Target, a YlxR domain-containing protein from Cyanophyceae: MAGADPLRRCVGCRQLFPRSQLWRLVRQYDTHQVLLDQGMGRSAYLCRRLECLRAARRKHQMSRVLKAAVPDSLWQLLEQQLLRDSEAQSPPETSAPGASALDKT

Starting nanobody, numbered sequentially along the chain: EVQLVESGGGLVKPGGSLRLSCAASGFTDGTLYNAWFRQAPGKEREFVSKIYLFGSTEYADSVKGRFTISRDNAKNSLYLQMNSLRAEDTAVYYCARRDLRGGRASDIWGQGTLVTVSS

This is the structural model for those sequences.
Amino acid sequence: MAGADPLRRCVGCRQLFPRSQLWRLVRQYDTHQVLLDQGMGRSAYLCRRLECLRAARRKHQMSRVLKAAVPDSLWQLLEQQLLRDSEAQSPPETSAPGASALDKT
Amino acid sequence: EVQLVESGGGLVKPGGSLRLSCAASGFTDGTLYNAWFRQAPGKEREFVSKIYLFGSTEYADSVKGRFTISRDNAKNSLYLQMNSLRAEDTAVYYCARRDLRGGRASDIWGQGTLVTVSS
């Protein structure tokens, strides 16, 4: 526990989690670009959950914490990671649901 | 608790157009994406189109350029505009939704609406 994994607060739900369990958005100290999980500079953290992603974007809280705009491409990247996670739990929806959906009797 | 109800199906001549609607009851704040699927008689259900949380879209190759998916979040409604219809588009069309809540995925399906394209 001699702790290389300090707690950080999620911008979305405001709860604390080990840093390793969170997305880290970093405003680069030199360019002020915001990148995911890389570089050095002002950082903000977000749970890898849809609820937190939606809340952080809708309320502009991530941009406020970072004092920089978060590009649309970065939000799309996070959405894609959630999509991949959902597919790992369930087959892609192209797999047919049971016959009951068709018959609705 | 969430239900999806499709409407707008019917009989249409080749080259015609139809607009399908899908009304959602219940909560929509956990939705990862909305989609349309279809099933022709004697065939397996196939993907038609989807729209993601932040608005990007995908289409099956067979419908690209003819069909347009859209969503009205204020009305909790999903739409499929179908133009230049062909006999091969005859199918029961299903509205579907993938929710993701607390990291757990679930799929919700409507009962379907019939589209018949025939002379």

All structures and binding outcomes here were predicted by computer, not measured.

## Trial 1: L100S

L100S replaced a CDR3 leucine that rested against target L82. Due to this replacement, the predicted interaction was severely undermined relative to the starting design. The variant could not be placed reliably, but serine was probably too small and polar to cover the target leucine.

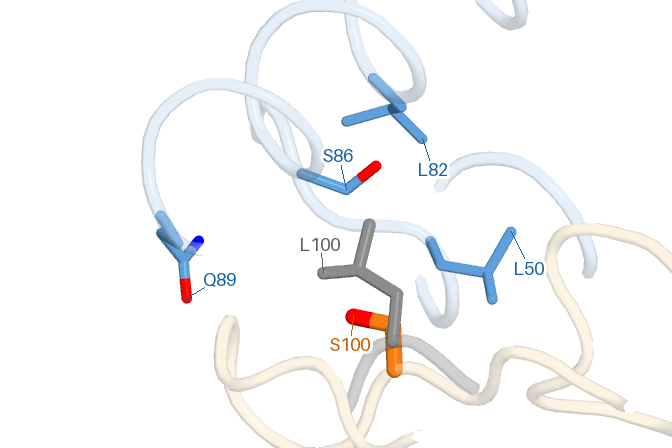
L100S laid onto the earlier pose, with the old side chain in gray, the new one in orange and target L50, L82, S86 and Q89 in blue. Only one of the repeated predictions is pictured each time, with dashes for its possible hydrogen bonds; the text follows the consensus of the predictions, so the two can differ.

## Trial 2: A105T

A105T changed a CDR3 alanine that touched target S86 and hydrogen-bonded through its backbone to target Q89. The model suggested that affinity was far lower than before. No dependable pose emerged. Threonine branches right beside the backbone, which may have disturbed the local loop shape.

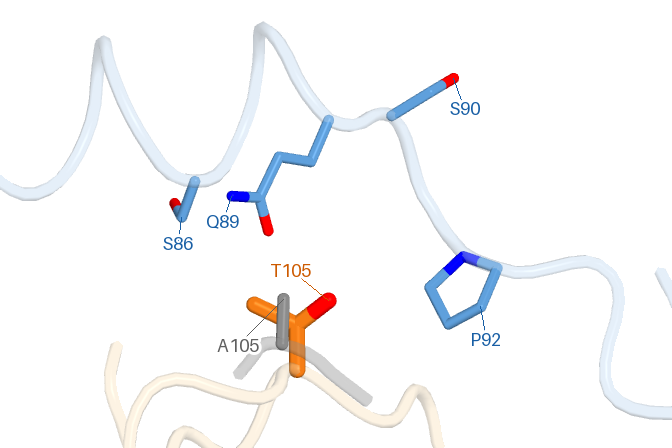
A105T beside target S86, Q89, S90 and P92.

## Trial 3: S56A

S56A removed the hydroxyl from a CDR2 serine that only grazed target E79. Our model suggested that this hindered recognition of the target. The variant's placement was uncertain, and so slight an original contact did not explain the loss.

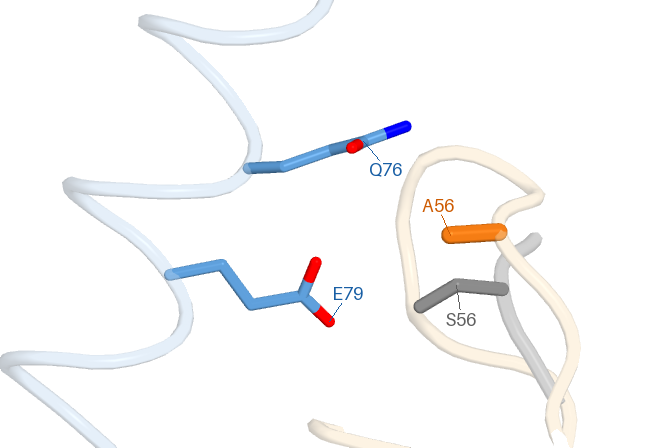
S56A with target Q76 and E79.

## Trial 4: R104P

R104P replaced a CDR3 arginine in marginal contact with target Q89. It was flagged as probably looser in predicted binding than the current lead, still the starting design. New contacts could not be assigned. Proline restricts the backbone and lacks an amide hydrogen, so it may have distorted a stretch where binder G103 and A105 both hydrogen-bonded to target Q89.

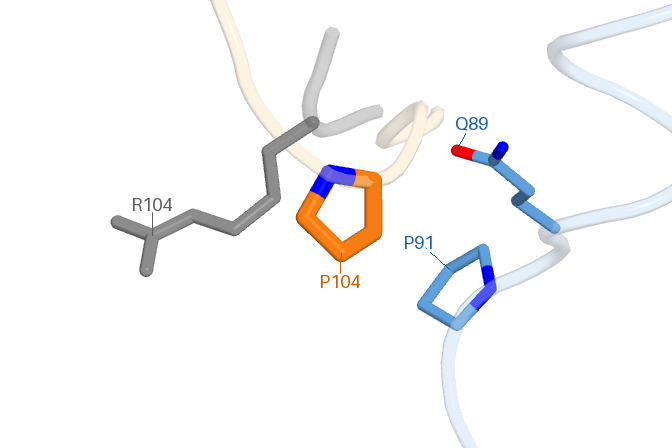
R104P near target Q89 and P91.

## Trial 5: F54R and S56H

F54R and S56H were made together in CDR2. Binder F54 had nestled against target L53, R57, W75 and E79, with a backbone hydrogen bond to E79, which binder S56 only brushed. Modelled with the target, the variant was seemingly a much weaker binder and had no trustworthy pose. Putting a positive charge in place of a ring beside target R57 was a plausible cause, but the two effects were not separated.

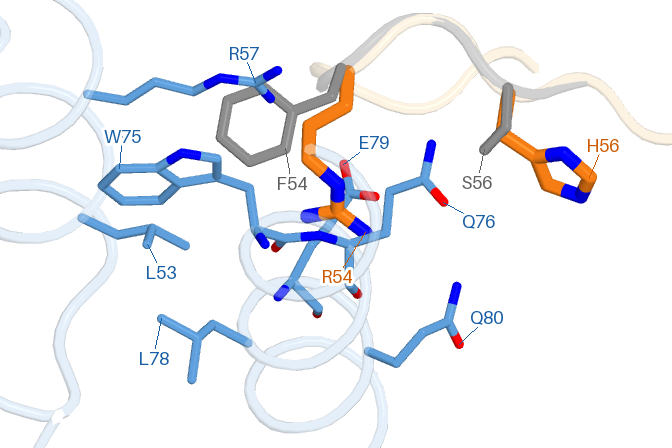
F54R and S56H laid onto the earlier pose, with target residues including L53, R57, W75 and E79.

## Trial 6: L32W

L32W enlarged a CDR1 leucine that lay against target L50 and L83. Due to the replacement, the computed interaction was undermined. No reliable pose was found, though the rigid indole may have been too bulky to fit against these target leucines.

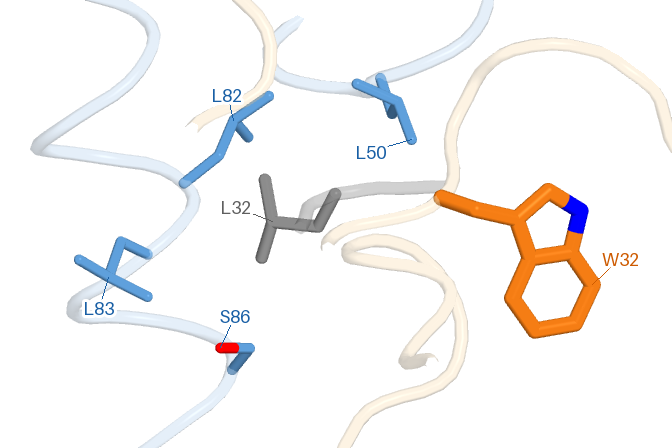
L32W laid onto the earlier pose, with target L50, L82, L83 and S86.

## Trial 7: F54Y

F54Y added a hydroxyl to the binder ring seated among target L53, R57, W75 and E79. The model suggested that this left affinity far below that of the current lead. The geometry remained unresolved. A snug, largely nonpolar site might have offered the hydroxyl neither room nor a hydrogen-bond partner.

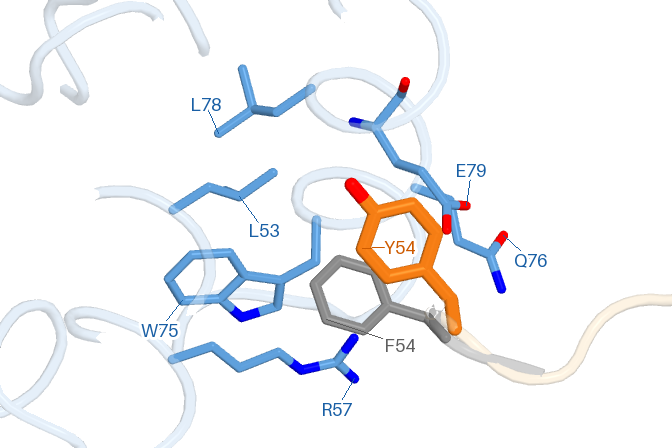
F54Y laid onto the earlier pose, among target residues including L53, R57, W75 and E79.

## Trial 8: Y33H

Y33H replaced a CDR1 tyrosine that leaned on target L83. Our model suggested that recognition suffered, and the starting design remained the current lead. The variant could not be positioned with confidence, but the smaller, more polar histidine was presumably a poorer partner for leucine.

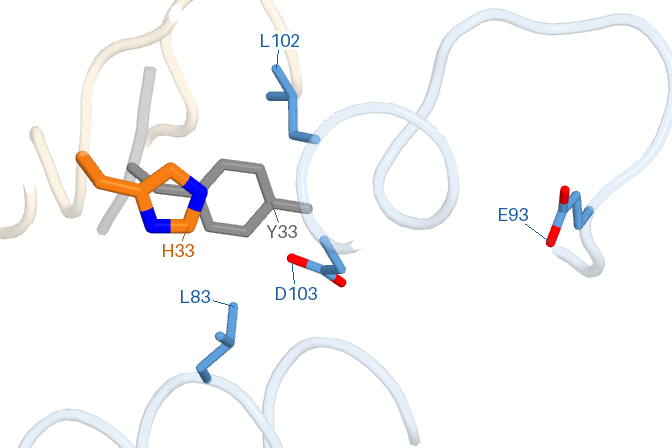
Y33H with target L83, E93, L102 and D103.

## Trial 9: T31A

T31A trimmed a CDR1 threonine that scarcely reached target L50 and R54. The prediction flagged it as probably tighter than the current lead, and it was carried forward.

Binder A31 was just as peripheral, but elsewhere binder L53 now packed against target E79, and binder R98 gained packing and a hydrogen bond with target S86. The benefit was therefore likely indirect, perhaps through the way the loops settled.

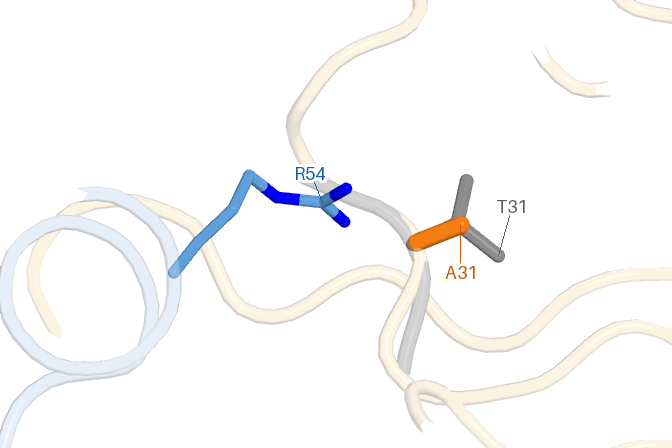
T31A beside target R54.

## Trial 10: A105L

A105L enlarged the CDR3 alanine that met target S86 and bonded through its backbone to target Q89. In the modelled complex, the variant was seemingly no different as a binder, and it was not kept.

The pose shifted, with binder L105 touching target S86, E87 and P92 and forming a backbone-to-backbone hydrogen bond with target E93. Binder D29 and R98 gained salt bridges to target R54 and E87, respectively, but R98 lost its hold on target S86. Gains and losses may have cancelled.

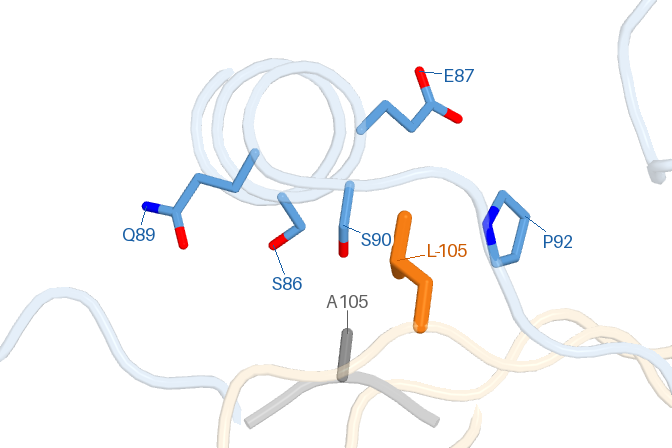
A105L with target S86, E87, Q89, S90 and P92.

## Trial 11: Y33F

Y33F removed the hydroxyl from the binder ring lying on target L83. Due to this replacement, the predicted interaction was reinforced, and Y33F joined T31A in the current lead.

In a shifted pose, binder F33 reached target L102 as well as L83. In the binder framework, F37 gained target A101 and L102, and F47 gained target T105, while binder R98 lost some contacts with target S86 and S90. Together with the histidine result, this suggested that a nonpolar ring best suited the two target leucines.

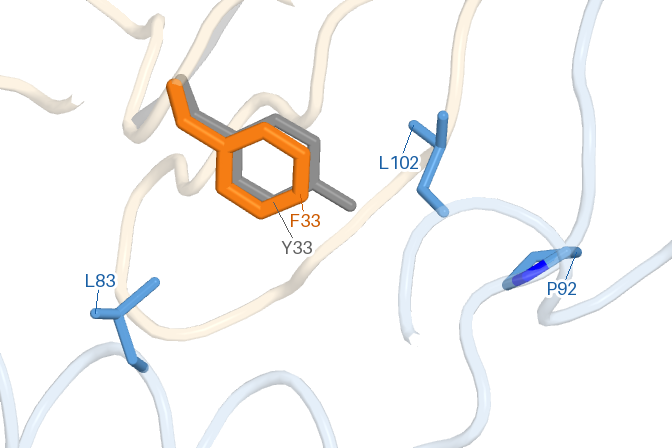
Y33F with target L83, P92 and L102.

## Trial 12: L32M and A105L

This trial combined L32M with A105L. In the current lead, binder L32 touched target L50, L82 and L83, while binder A105 touched target S86 and P91 and hydrogen-bonded to target Q89. The model suggested that the pair left affinity higher than before, and both were carried forward.

Binder M32 kept the same three leucine partners, its flexible chain perhaps fitting where tryptophan had not. Binder L105 lay against target S86, E87 and P92, with a main-chain hydrogen bond to target E93. Binder R98 exchanged its hydrogen bond to target S86 for a salt bridge to E87. This trial alone could not apportion the credit.

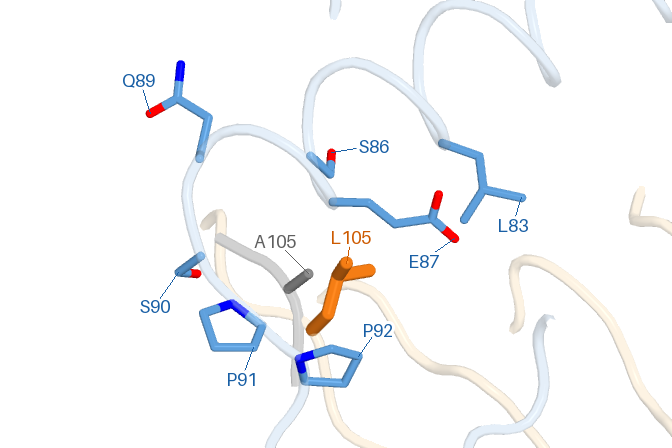
A105L among target residues including S86, E87, P91 and P92.

## Trial 13: R98N

R98N replaced the CDR3 arginine that formed a salt bridge with target E87 and lay along target P92 and L102. Our model suggested that this greatly hindered recognition, so it was dropped. No credible pose was obtained. Short, neutral asparagine probably could supply neither the charge pairing nor the reach of arginine.

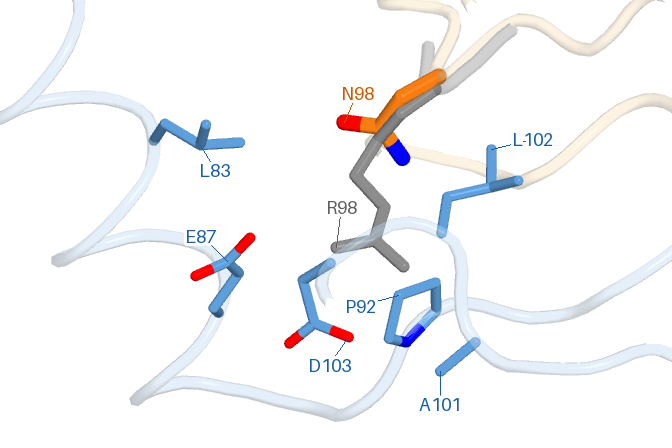
R98N laid onto the earlier pose, with target residues including E87, P92 and L102.

## Trial 14: L53E

L53E put an acid in place of a CDR2 leucine whose backbone hydrogen-bonded to target E79. It was flagged in the prediction as probably far looser than the current lead and was not kept.

Binder E53 retained that bond and formed a salt bridge with target R54. However, the pose shifted: despite further new contacts from binder F54 and S56, binder D29 lost its own bridge to R54, and binder M32 left target L82. The new acid seemingly competed for an arginine that already had a partner, at the expense of nonpolar packing.

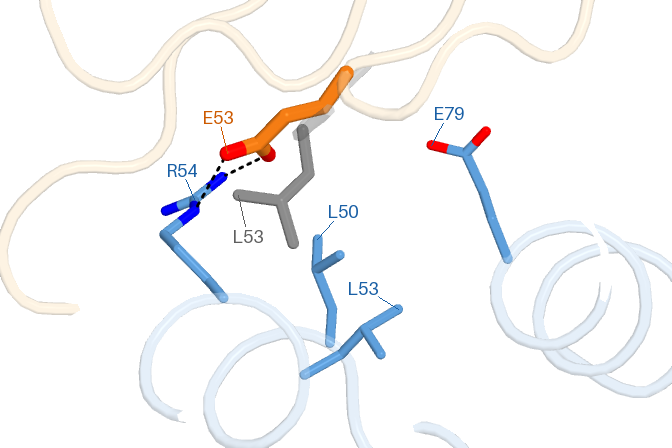
Binder replacement L53E with target L50, L53, R54 and E79.

## Trial 15: K50M

K50M replaced a CDR2 lysine that hydrogen-bonded to the backbone of target L102. The modelled variant was seemingly a weaker binder, and the lysine stayed. Binder M50 packed against target K104, but its side chain could not donate the hydrogen bond, and binder D29 lost packing with target R54. The new contact probably did not make up for the missing amine.

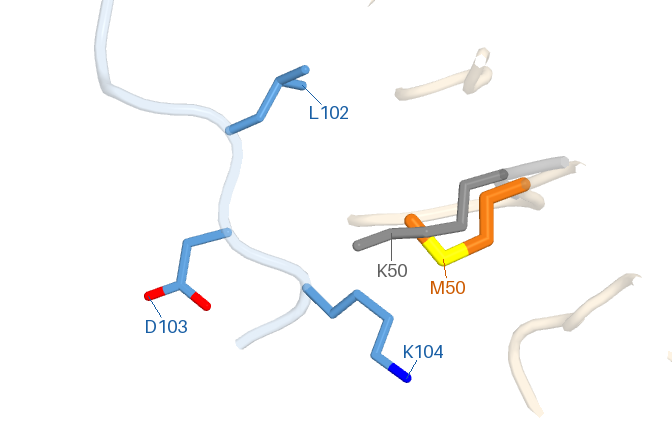
K50M beside target L102, D103 and K104.

## Trial 16: L105A

L105A restored alanine where the binder leucine touched target S86, E87 and P92 and paired its backbone with that of target E93. Due to this reversal, the computed interaction was badly undermined, and no pose could be trusted.

Since binder M32 was still present, the result suggested that L32M alone did not account for the gain in trial 12. Yet A105L had made no clear difference in trial 10, so its value apparently depended on binder M32, F33 or both.

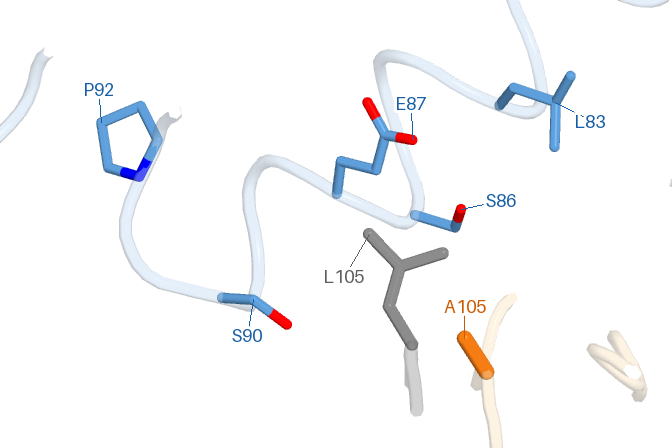
L105A with target L83, S86, E87, S90 and P92.

## What the predictions favored

The best design came from trial 12 and carried T31A, L32M, Y33F and A105L. It was predicted to bind far better than the start, with moderate confidence in its modelled interface.

Final nanobody: EVQLVESGGGLVKPGGSLRLSCAASGFTDGAMFNAWFRQAPGKEREFVSKIYLFGSTEYADSVKGRFTISRDNAKNSLYLQMNSLRAEDTAVYYCARRDLRGGRLSDIWGQGTLVTVSS

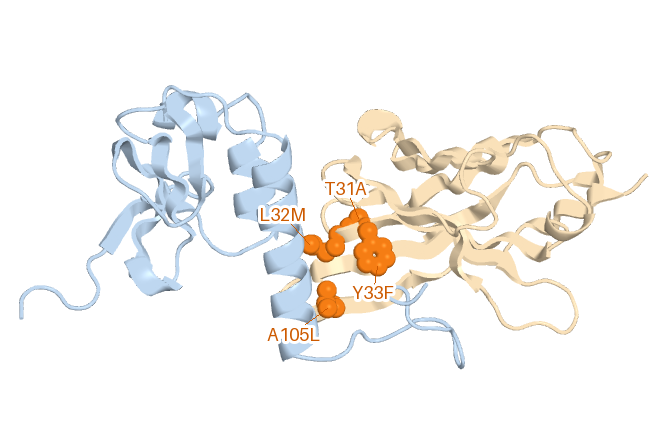
The whole final complex, with the target in pale blue, the binder in pale orange and side chains that differ from the start as orange spheres.

Against the target's helices, the predictions favored nonpolar side chains of closely matched size. On the binder, that meant methionine or leucine at 32 and leucine at 100 for the patch of target L50, L82 and L83. It also meant phenylalanine at 33, spanning target L83 and L102, and at 54, beside target W75. Alanine was preferred to threonine at peripheral position 31.

Where the target's helix gave way to its long loop, the predictions favored binder L105, at least alongside M32 and F33. Binder framework residues F37, F47 and W109 also met this loop but were never varied. The favored polar anchors were binder R98 for target E87 and binder K50 for the backbone of target L102. Binder D29, also never varied, paired with target R54.

Binder changes to avoid, on these predictions, were more polar side chains at 33, 54 or 100, tryptophan at 32, an acid at 53, alanine at 56, proline at 104 and threonine at 105. The predictions also argued against giving up K50 or R98, or shrinking L105 once the other replacements were in place.